Side-chain replacements in a minibinder for a Trm112 family protein

The target is a Trm112 family protein from Nitrospirota.

Target sequence: MSLDPDLLAILCCPETKQGVTLADANLIQQVNAALGKGLVRNKANRLLVGQIEGGLIREDQKILYPIRGQIPVMLIEEGIPLEQILPVQ

Starting binder sequence: SLIEELKRIAEEKFPPEVAEIVKRIIEENPEIFEGARSEEQAQIAFFQGFLDVIKRLPPERGKEVKRKFKERFAEDSGTFTEFFQKFARLYREQ

Folding the sequences together gives this model.
Amino acid sequence: MSLDPDLLAILCCPETKQGVTLADANLIQQVNAALGKGLVRNKANRLLVGQIEGGLIREDQKILYPIRGQIPVMLIEEGIPLEQILPVQ
Amino acid sequence: SLIEELKRIAEEKFPPEVAEIVKRIIEENPEIFEGARSEEQAQIAFFQGFLDVIKRLPPERGKEVKRKFKERFAEDSGTFTEFFQKFARLYREQ
């Protein structure tokens, strides 16, 4: 999965203004595995169903914004807290 | 029309320089916008239209537009969120 560089150039976390980068395939595989188990909620507390094609990870690595149709979903409520998937130490 | 109303919402929500670019995005991609009924679909339509506009601009103009959008998105992403919400609501009421 690749994202158009012109979109990356203008995007940041809508909540904290932190930078975002394209999540690597290993992270997406881990997220999709957790989605398959039905254990992932977004920040709107909605249980997520299905798989994602990719995502943008926030600079602090705590939130993932999903990519659908080659376009990132940059809405606060659609962010996926990664603590559900990658336990914080 | 719905396109004209969406352009009015853009003028309401954004400062003039950004609003003119947003209106161009809407004008040049009407079919993509007419299909969007949710906030997510509205954002998808907008950024697809943004890419189309950027690719048609001279490189110097494209860099300037991207800089302005980066600054506005970083400083006021809430305004973009409100725009997408009004956008989706407007089209859903069809």

Every structure and binding outcome described here is predicted by computation rather than measured.

1. The first trial makes the replacement Q43N in the binder's third helix, and predicted binding is stronger. Glutamine lies against target V73, M74 and L75 and hydrogen-bonds to the M74 backbone. Asparagine, one methylene shorter, keeps that bond and the V73 contact and adds a bond to the backbone of target P72. Anchoring this loop at two points appears to outweigh the lost packing, including that of binder E39 on target L75. This variant becomes the current lead.

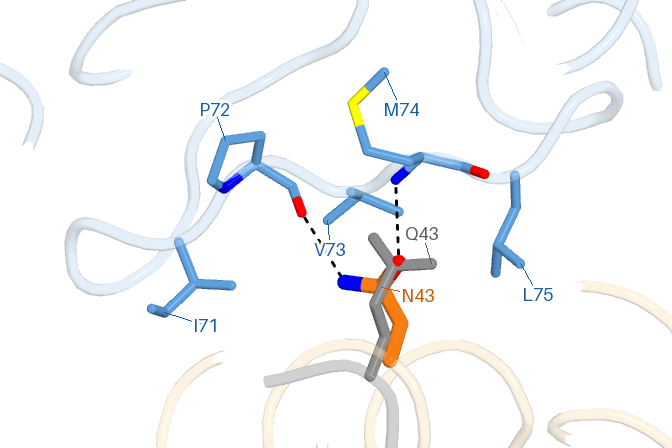
Q43N beside target P72, V73, M74 and L75, with the old side chain in gray, the new one in orange and target residues in blue. Throughout, dashed lines are the polar contacts of just the one model drawn; the description keeps to bonds found in a majority of the models.

2. With F50V, L51M and A74G together, predicted affinity falls sharply. In the lead, binder F50 covers target L7 and I10, L51 meets target D4 and L7, and A74, in the fourth helix, only grazes the target. The variant has no reliable bound structure. Valine removes hydrophobic bulk and glycine tends to loosen a helix, but the loss cannot be assigned to one replacement. The lead is kept.

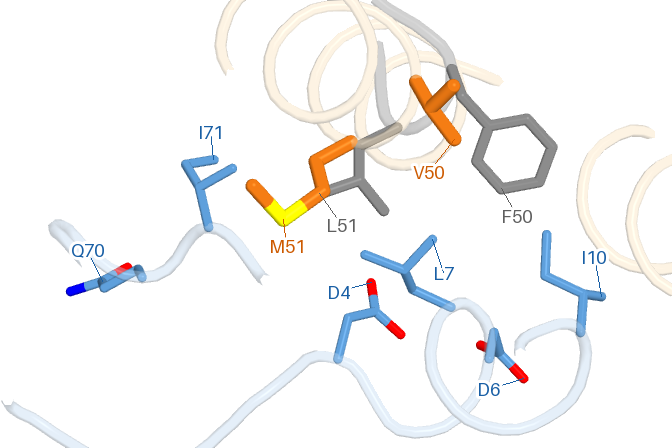
L51M and F50V near target D4, D6, L7 and I10.

3. The I44P variant is predicted to bind far more weakly and is dropped. Binder I44 rests on target I71, and with proline the complex cannot be modelled with confidence. Proline lacks the backbone NH needed for helical hydrogen bonding, so it probably distorts the third helix as well as removing a hydrophobic contact.

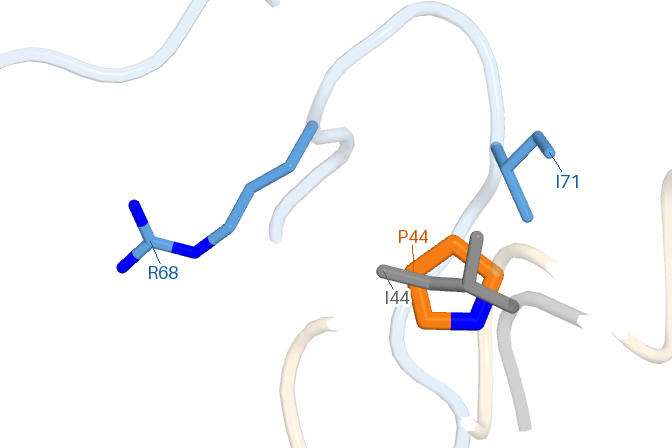
I44P near target R68 and I71.

4. L51Y greatly reduces predicted binding. Like leucine, tyrosine touches target D4 and L7, and it adds a hydrogen bond to D4. However, binder K55 loses its salt bridges to target D4 and D6, and binder F50 loses contact with target L7. The large ring seems to disturb its neighbours at a cost that one new bond cannot repay, and L51 stays.

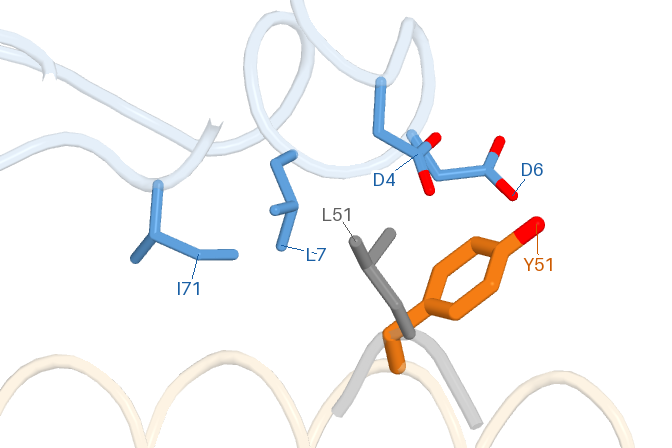
L51Y with target D4, D6 and L7.

5. The next trial combines F47I, F50Y and L51E, and predicted binding is much weaker. No dependable binding arrangement emerges. In the lead, binder F47 spans target L7, I10, L11 and I71, while F50 and L51 also cover L7. Isoleucine may underfill the hydrophobic patch, and glutamate would bring a negative charge near target D4, but these effects are not separated. The combination is discarded.

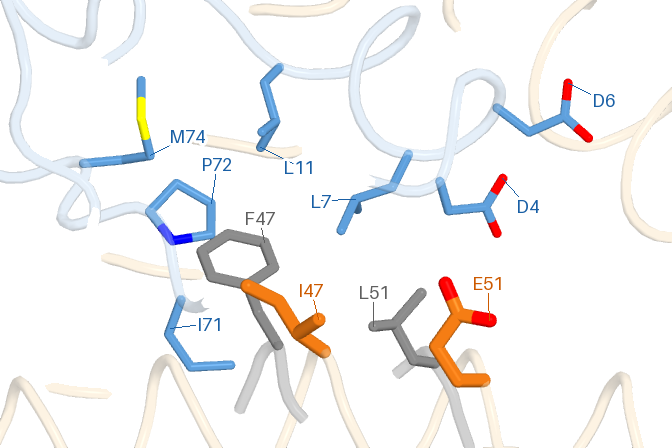
F47I and L51E among target D4, D6, L7, L11 and I71.

6. For F50Y alone, predicted affinity rises. The ring still lies on target L7 and I10, while the added hydroxyl hydrogen-bonds to the backbone of target D6. Binder L51 also gains contact with D6. Tyrosine apparently suits this site by supplying a polar bond without sacrificing packing, which suggests that the loss in trial 5 involved the accompanying replacements. F50Y joins Q43N in the current lead.

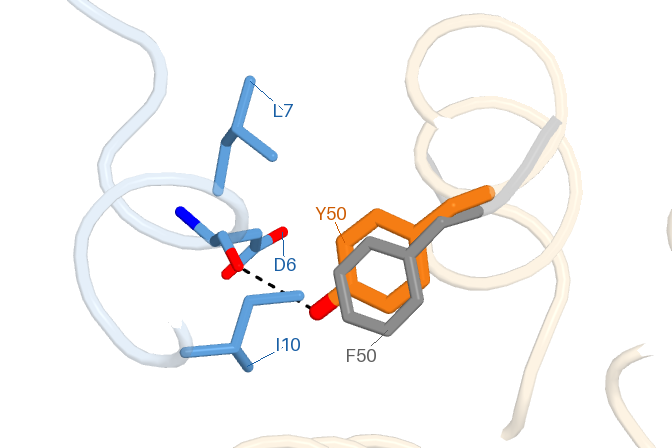
F50Y with target D6, L7 and I10.

7. S77M, in the binder's fifth helix, makes predicted binding weaker. Serine both touches target P14 and hydrogen-bonds to its backbone, whereas methionine only touches it. The surrounding packing shifts too: binder F47 loses target I10, and binder F73 exchanges target C12 for I10. A small polar side chain seems the better match for this loop, so S77 is retained.

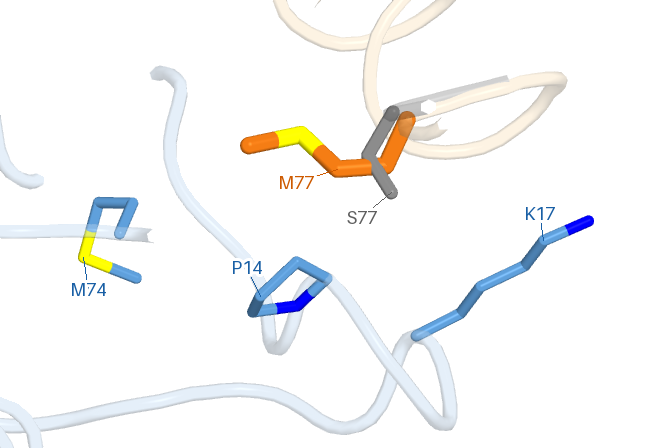
S77M near target P14, K17 and M74.

8. Predicted binding is reduced by F69Y, in the binder's fourth helix. Both rings lie against target I10, so the contacts do not explain the difference. Unlike the hydroxyl at position 50, this one finds no bonding partner on the target and may be costly to bury. The lead keeps F69.

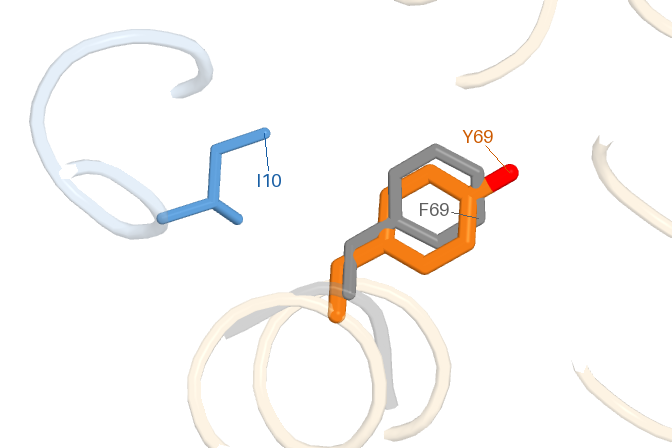
F69Y beside target I10.

9. When K70R and A74E are made together, the binder is predicted to bind more tightly. Arginine preserves lysine's contact with target I10 and adds a hydrogen bond to the backbone of target L11. Glutamate, like the alanine before it, only brushes target C12 and K17. Arginine's guanidinium group is well suited to backbone carbonyls and offers a plausible explanation, although neither replacement is tested alone. Both enter the current lead.

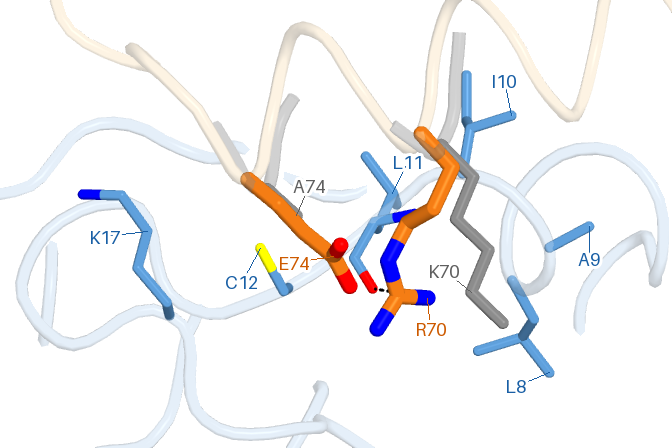
K70R and A74E near target I10, L11, C12 and K17.

10. The combination E39P, K68R and F73M leaves predicted binding essentially unchanged. Binder position 39 skims target L75 with either side chain, and position 68 makes no lasting target contact. F73 sits against target L11, C12 and P14, whereas methionine makes only glancing contacts in that region. Binder T81 gains contact with target L75, perhaps in compensation. None of these replacements is carried forward.

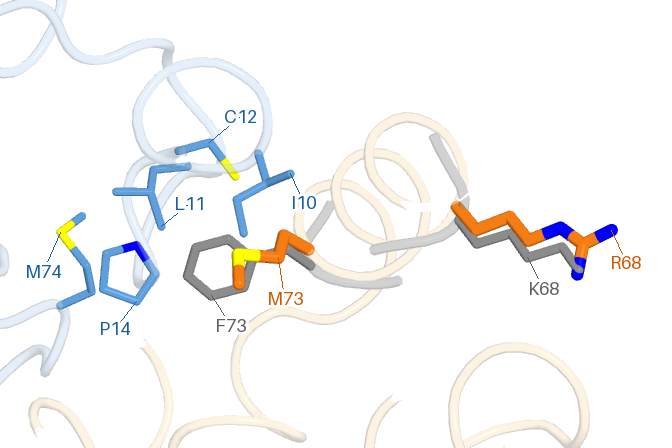
F73M and K68R, shown with target I10, L11, C12 and P14.

11. With L51I and Y91V, predicted affinity holds about steady. Isoleucine meets target D4 and L7 just as leucine does, and binder position 91, in the fifth helix, has no persistent target contact before or after. Position 51 seems to accept an aliphatic side chain of the same size more readily than the ring of trial 4. The lead stays as it is.

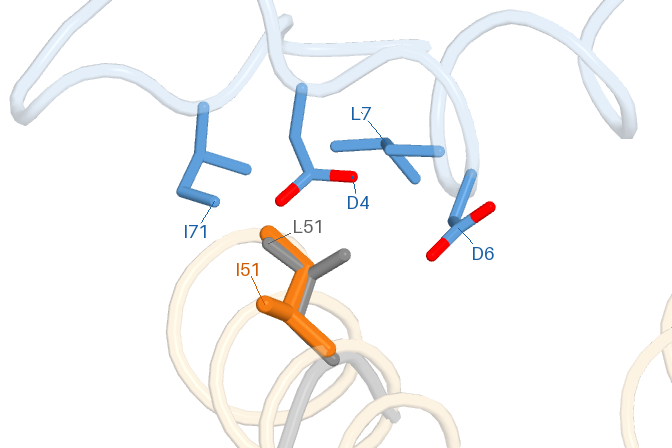
L51I with target D4, D6 and L7.

12. F69N causes a steep fall in predicted affinity and is not adopted. Asparagine hardly reaches target I10, on which phenylalanine rests. Binder Y50 also loses its hydrogen bond and packing with target D6, although binder F47 gains contact with target M74. Together with trial 8, this suggests that position 69 needs a large, wholly nonpolar side chain, possibly to support neighbouring contacts as well as its own.

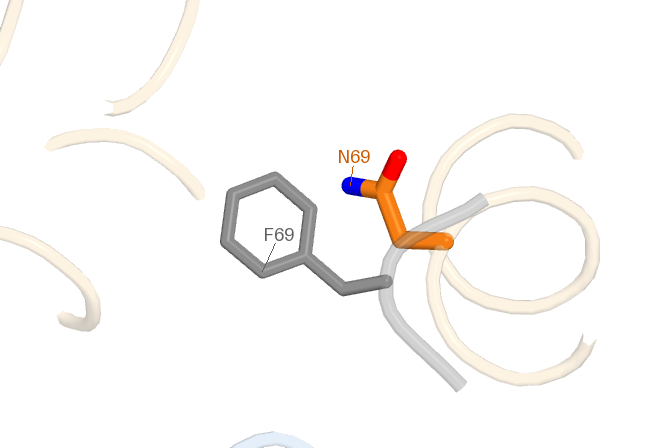
F69N, with the previous binder laid onto the new pose and no target residue near enough to be drawn.

13. A variant carrying N43Q, E74L and F84L is predicted to bind much more weakly. Glutamine regains packing on target M74 and L75 but gives up the bond to P72, reversing trial 1. Leucine 74 only grazes target K17, and leucine 84, in the fifth helix, loses the contact that phenylalanine makes with target L75. Binder F47 and F73 also lose target I10 and L11, respectively. The reversal probably contributes, but the shares are unknown. The lead is retained.

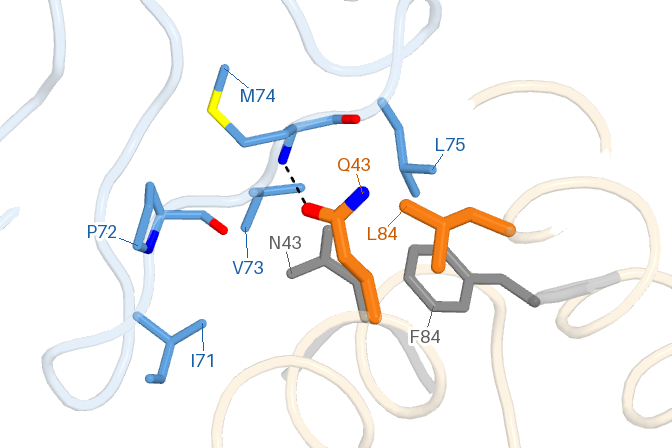
N43Q and F84L near target P72, V73, M74 and L75.

14. Pairing Q48R with F73M gives no appreciable change in predicted binding. In the third helix, arginine keeps glutamine's contact with target I71 and adds a hydrogen bond to the backbone of target G69. Methionine 73 lies on target I10 and L11, whereas phenylalanine covers L11, C12 and P14. A gain and a loss might cancel, or both effects might be small. The pair is set aside.

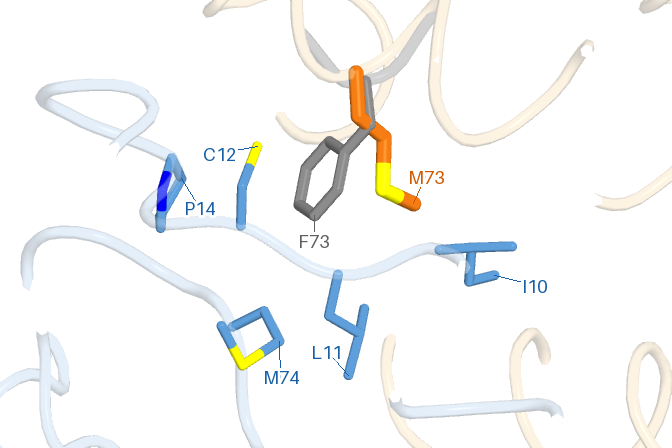
F73M with target I10, L11, C12 and P14.

15. Q48R by itself also leaves predicted binding about the same. Arginine again bonds to the backbone of target G69, but here it loses the packing on target I71, so one contact may simply replace another. Comparison with trial 14 suggests that F73M has little effect there either. The lead does not change.

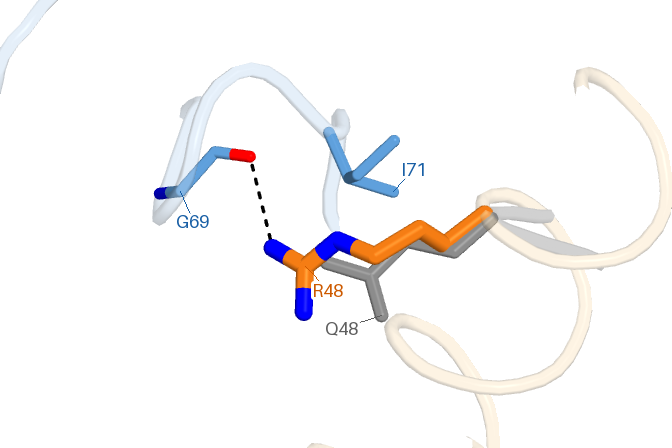
Q48R beside target G69 and I71.

16. With V18L, Q48R and L51I together, predicted binding is improved. Arginine 48 both bonds to the target G69 backbone and lies against I71, isoleucine 51 keeps the contacts with target D4 and L7, and binder E74 settles against target C12. Position 18, in the second helix, makes no sustained target contact with either residue. Q48R alone was neutral, as was L51I with Y91V, so the gain may reflect their combination or an indirect effect of V18L on the binder's fold. All three pass into the current lead.

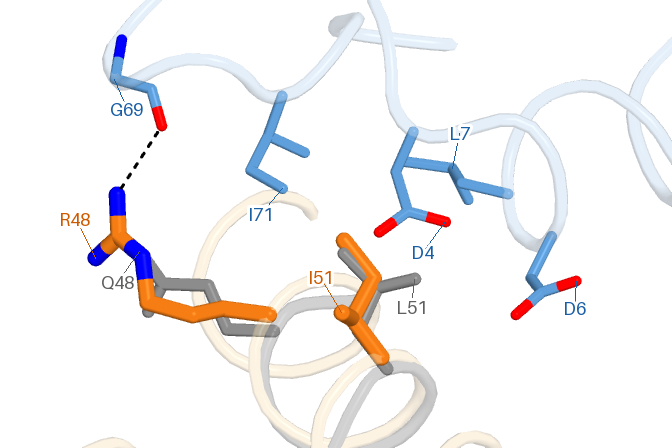
L51I and Q48R with target D4, L7, G69 and I71.

17. Predicted binding is far weaker with E39Y. Glutamate at this third-helix position scarcely touches target L75, whereas tyrosine presses against both L75 and E77. Meanwhile, binder I44 loses contact with target V73. The bulky ring may nudge the helix out of place, which would be consistent with the smaller proline being tolerated in trial 10. E39 stays.

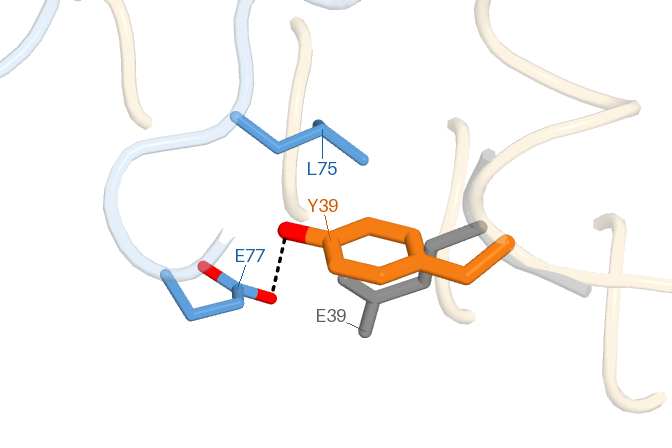
E39Y beside target L75 and E77.

18. N43I with R70Q lowers predicted affinity greatly, and the variant is rejected. In the lead, binder N43 bonds to the backbone of target P72 and M74, and R70 to that of target A9 and L11. Isoleucine cannot form side-chain hydrogen bonds, and glutamine is shorter than arginine and uncharged. Either loss could matter, but the modelled complex is too uncertain to show the new contacts.

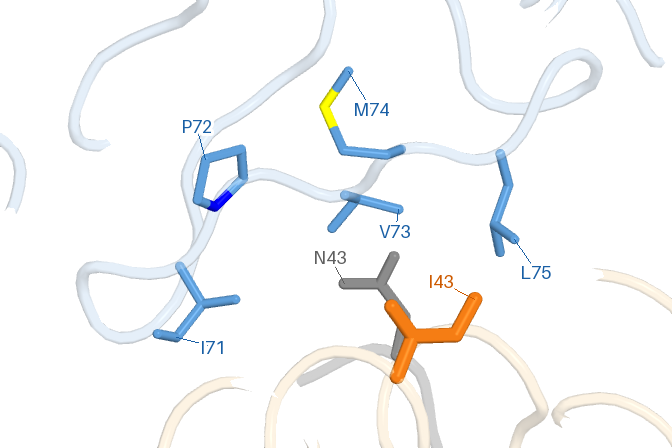
N43I near target P72, V73 and M74, with the variant laid onto the earlier design's pose.

19. The variant with N43Y, R70V and F73D is predicted to bind far more weakly, and no trustworthy bound structure results. Tyrosine is probably too large to reproduce the backbone bonds of binder N43, and valine cannot make those of R70. Aspartate puts a charge where F73 covers target L11, C12 and P14. The individual effects cannot be distinguished, and the lead is kept.

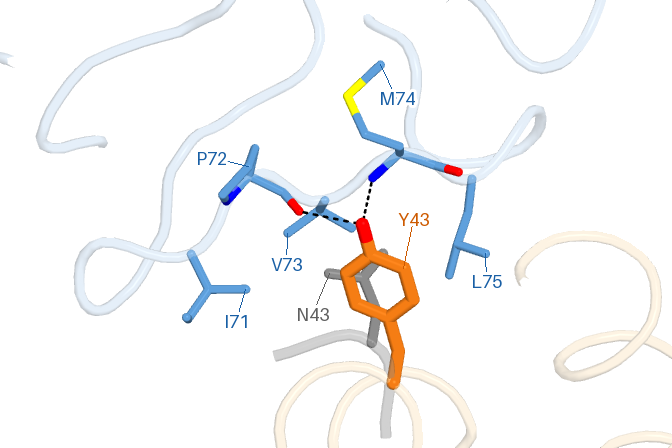
N43Y near target P72, V73, M74 and L75.

The best design overall is the lead from trial 16, which carries V18L, Q43N, Q48R, F50Y, L51I, K70R and A74E. Its interface is modelled with confidence, and it is predicted to bind much more tightly than the starting binder.

Final binder sequence: SLIEELKRIAEEKFPPELAEIVKRIIEENPEIFEGARSEEQANIAFFRGYIDVIKRLPPERGKEVKRKFRERFEEDSGTFTEFFQKFARLYREQ

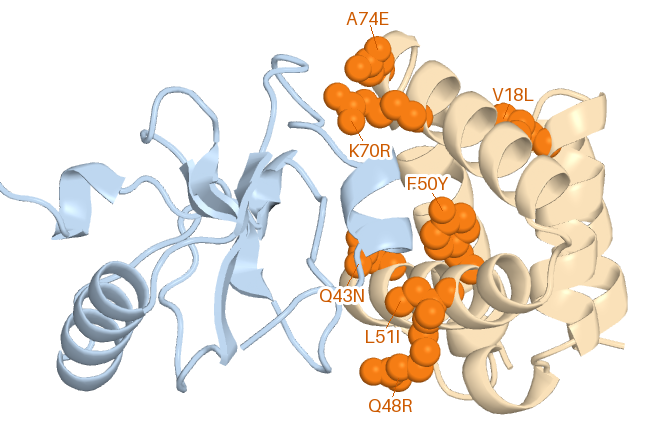
The whole final complex, with the target in pale blue, the binder in pale orange and side chains that differ from the start as orange spheres.

For this target, the predictions favor hydrophobic packing surrounded by hydrogen bonds to the target backbone. Binder I44, F47, Y50, I51, F69 and F73 cover a patch formed by target L7, I10, L11 and I71, while F84 reaches target L75. Phenylalanine is preferred at binder position 69, leucine or isoleucine suits 51, and methionine is tolerated at 73. The best-supported polar choices, each tested by a single replacement, are asparagine at 43 for target P72 and M74, tyrosine at 50 for target D6, and serine at 77 for target P14. Arginines at 48 and 70 add backbone bonds, though their benefit appears only in combinations. Salt bridges from binder K55 and K66 to the acidic patch at target D4 and D6, and from binder E40 to target R68, complete the modelled interface.

The predictions disfavor proline at binder position 44, tyrosine at 39 or 51, polar groups at 69, and replacements that give up the backbone bonds at 43 or 77. An added contact is most likely to help when the existing ones around it stay intact.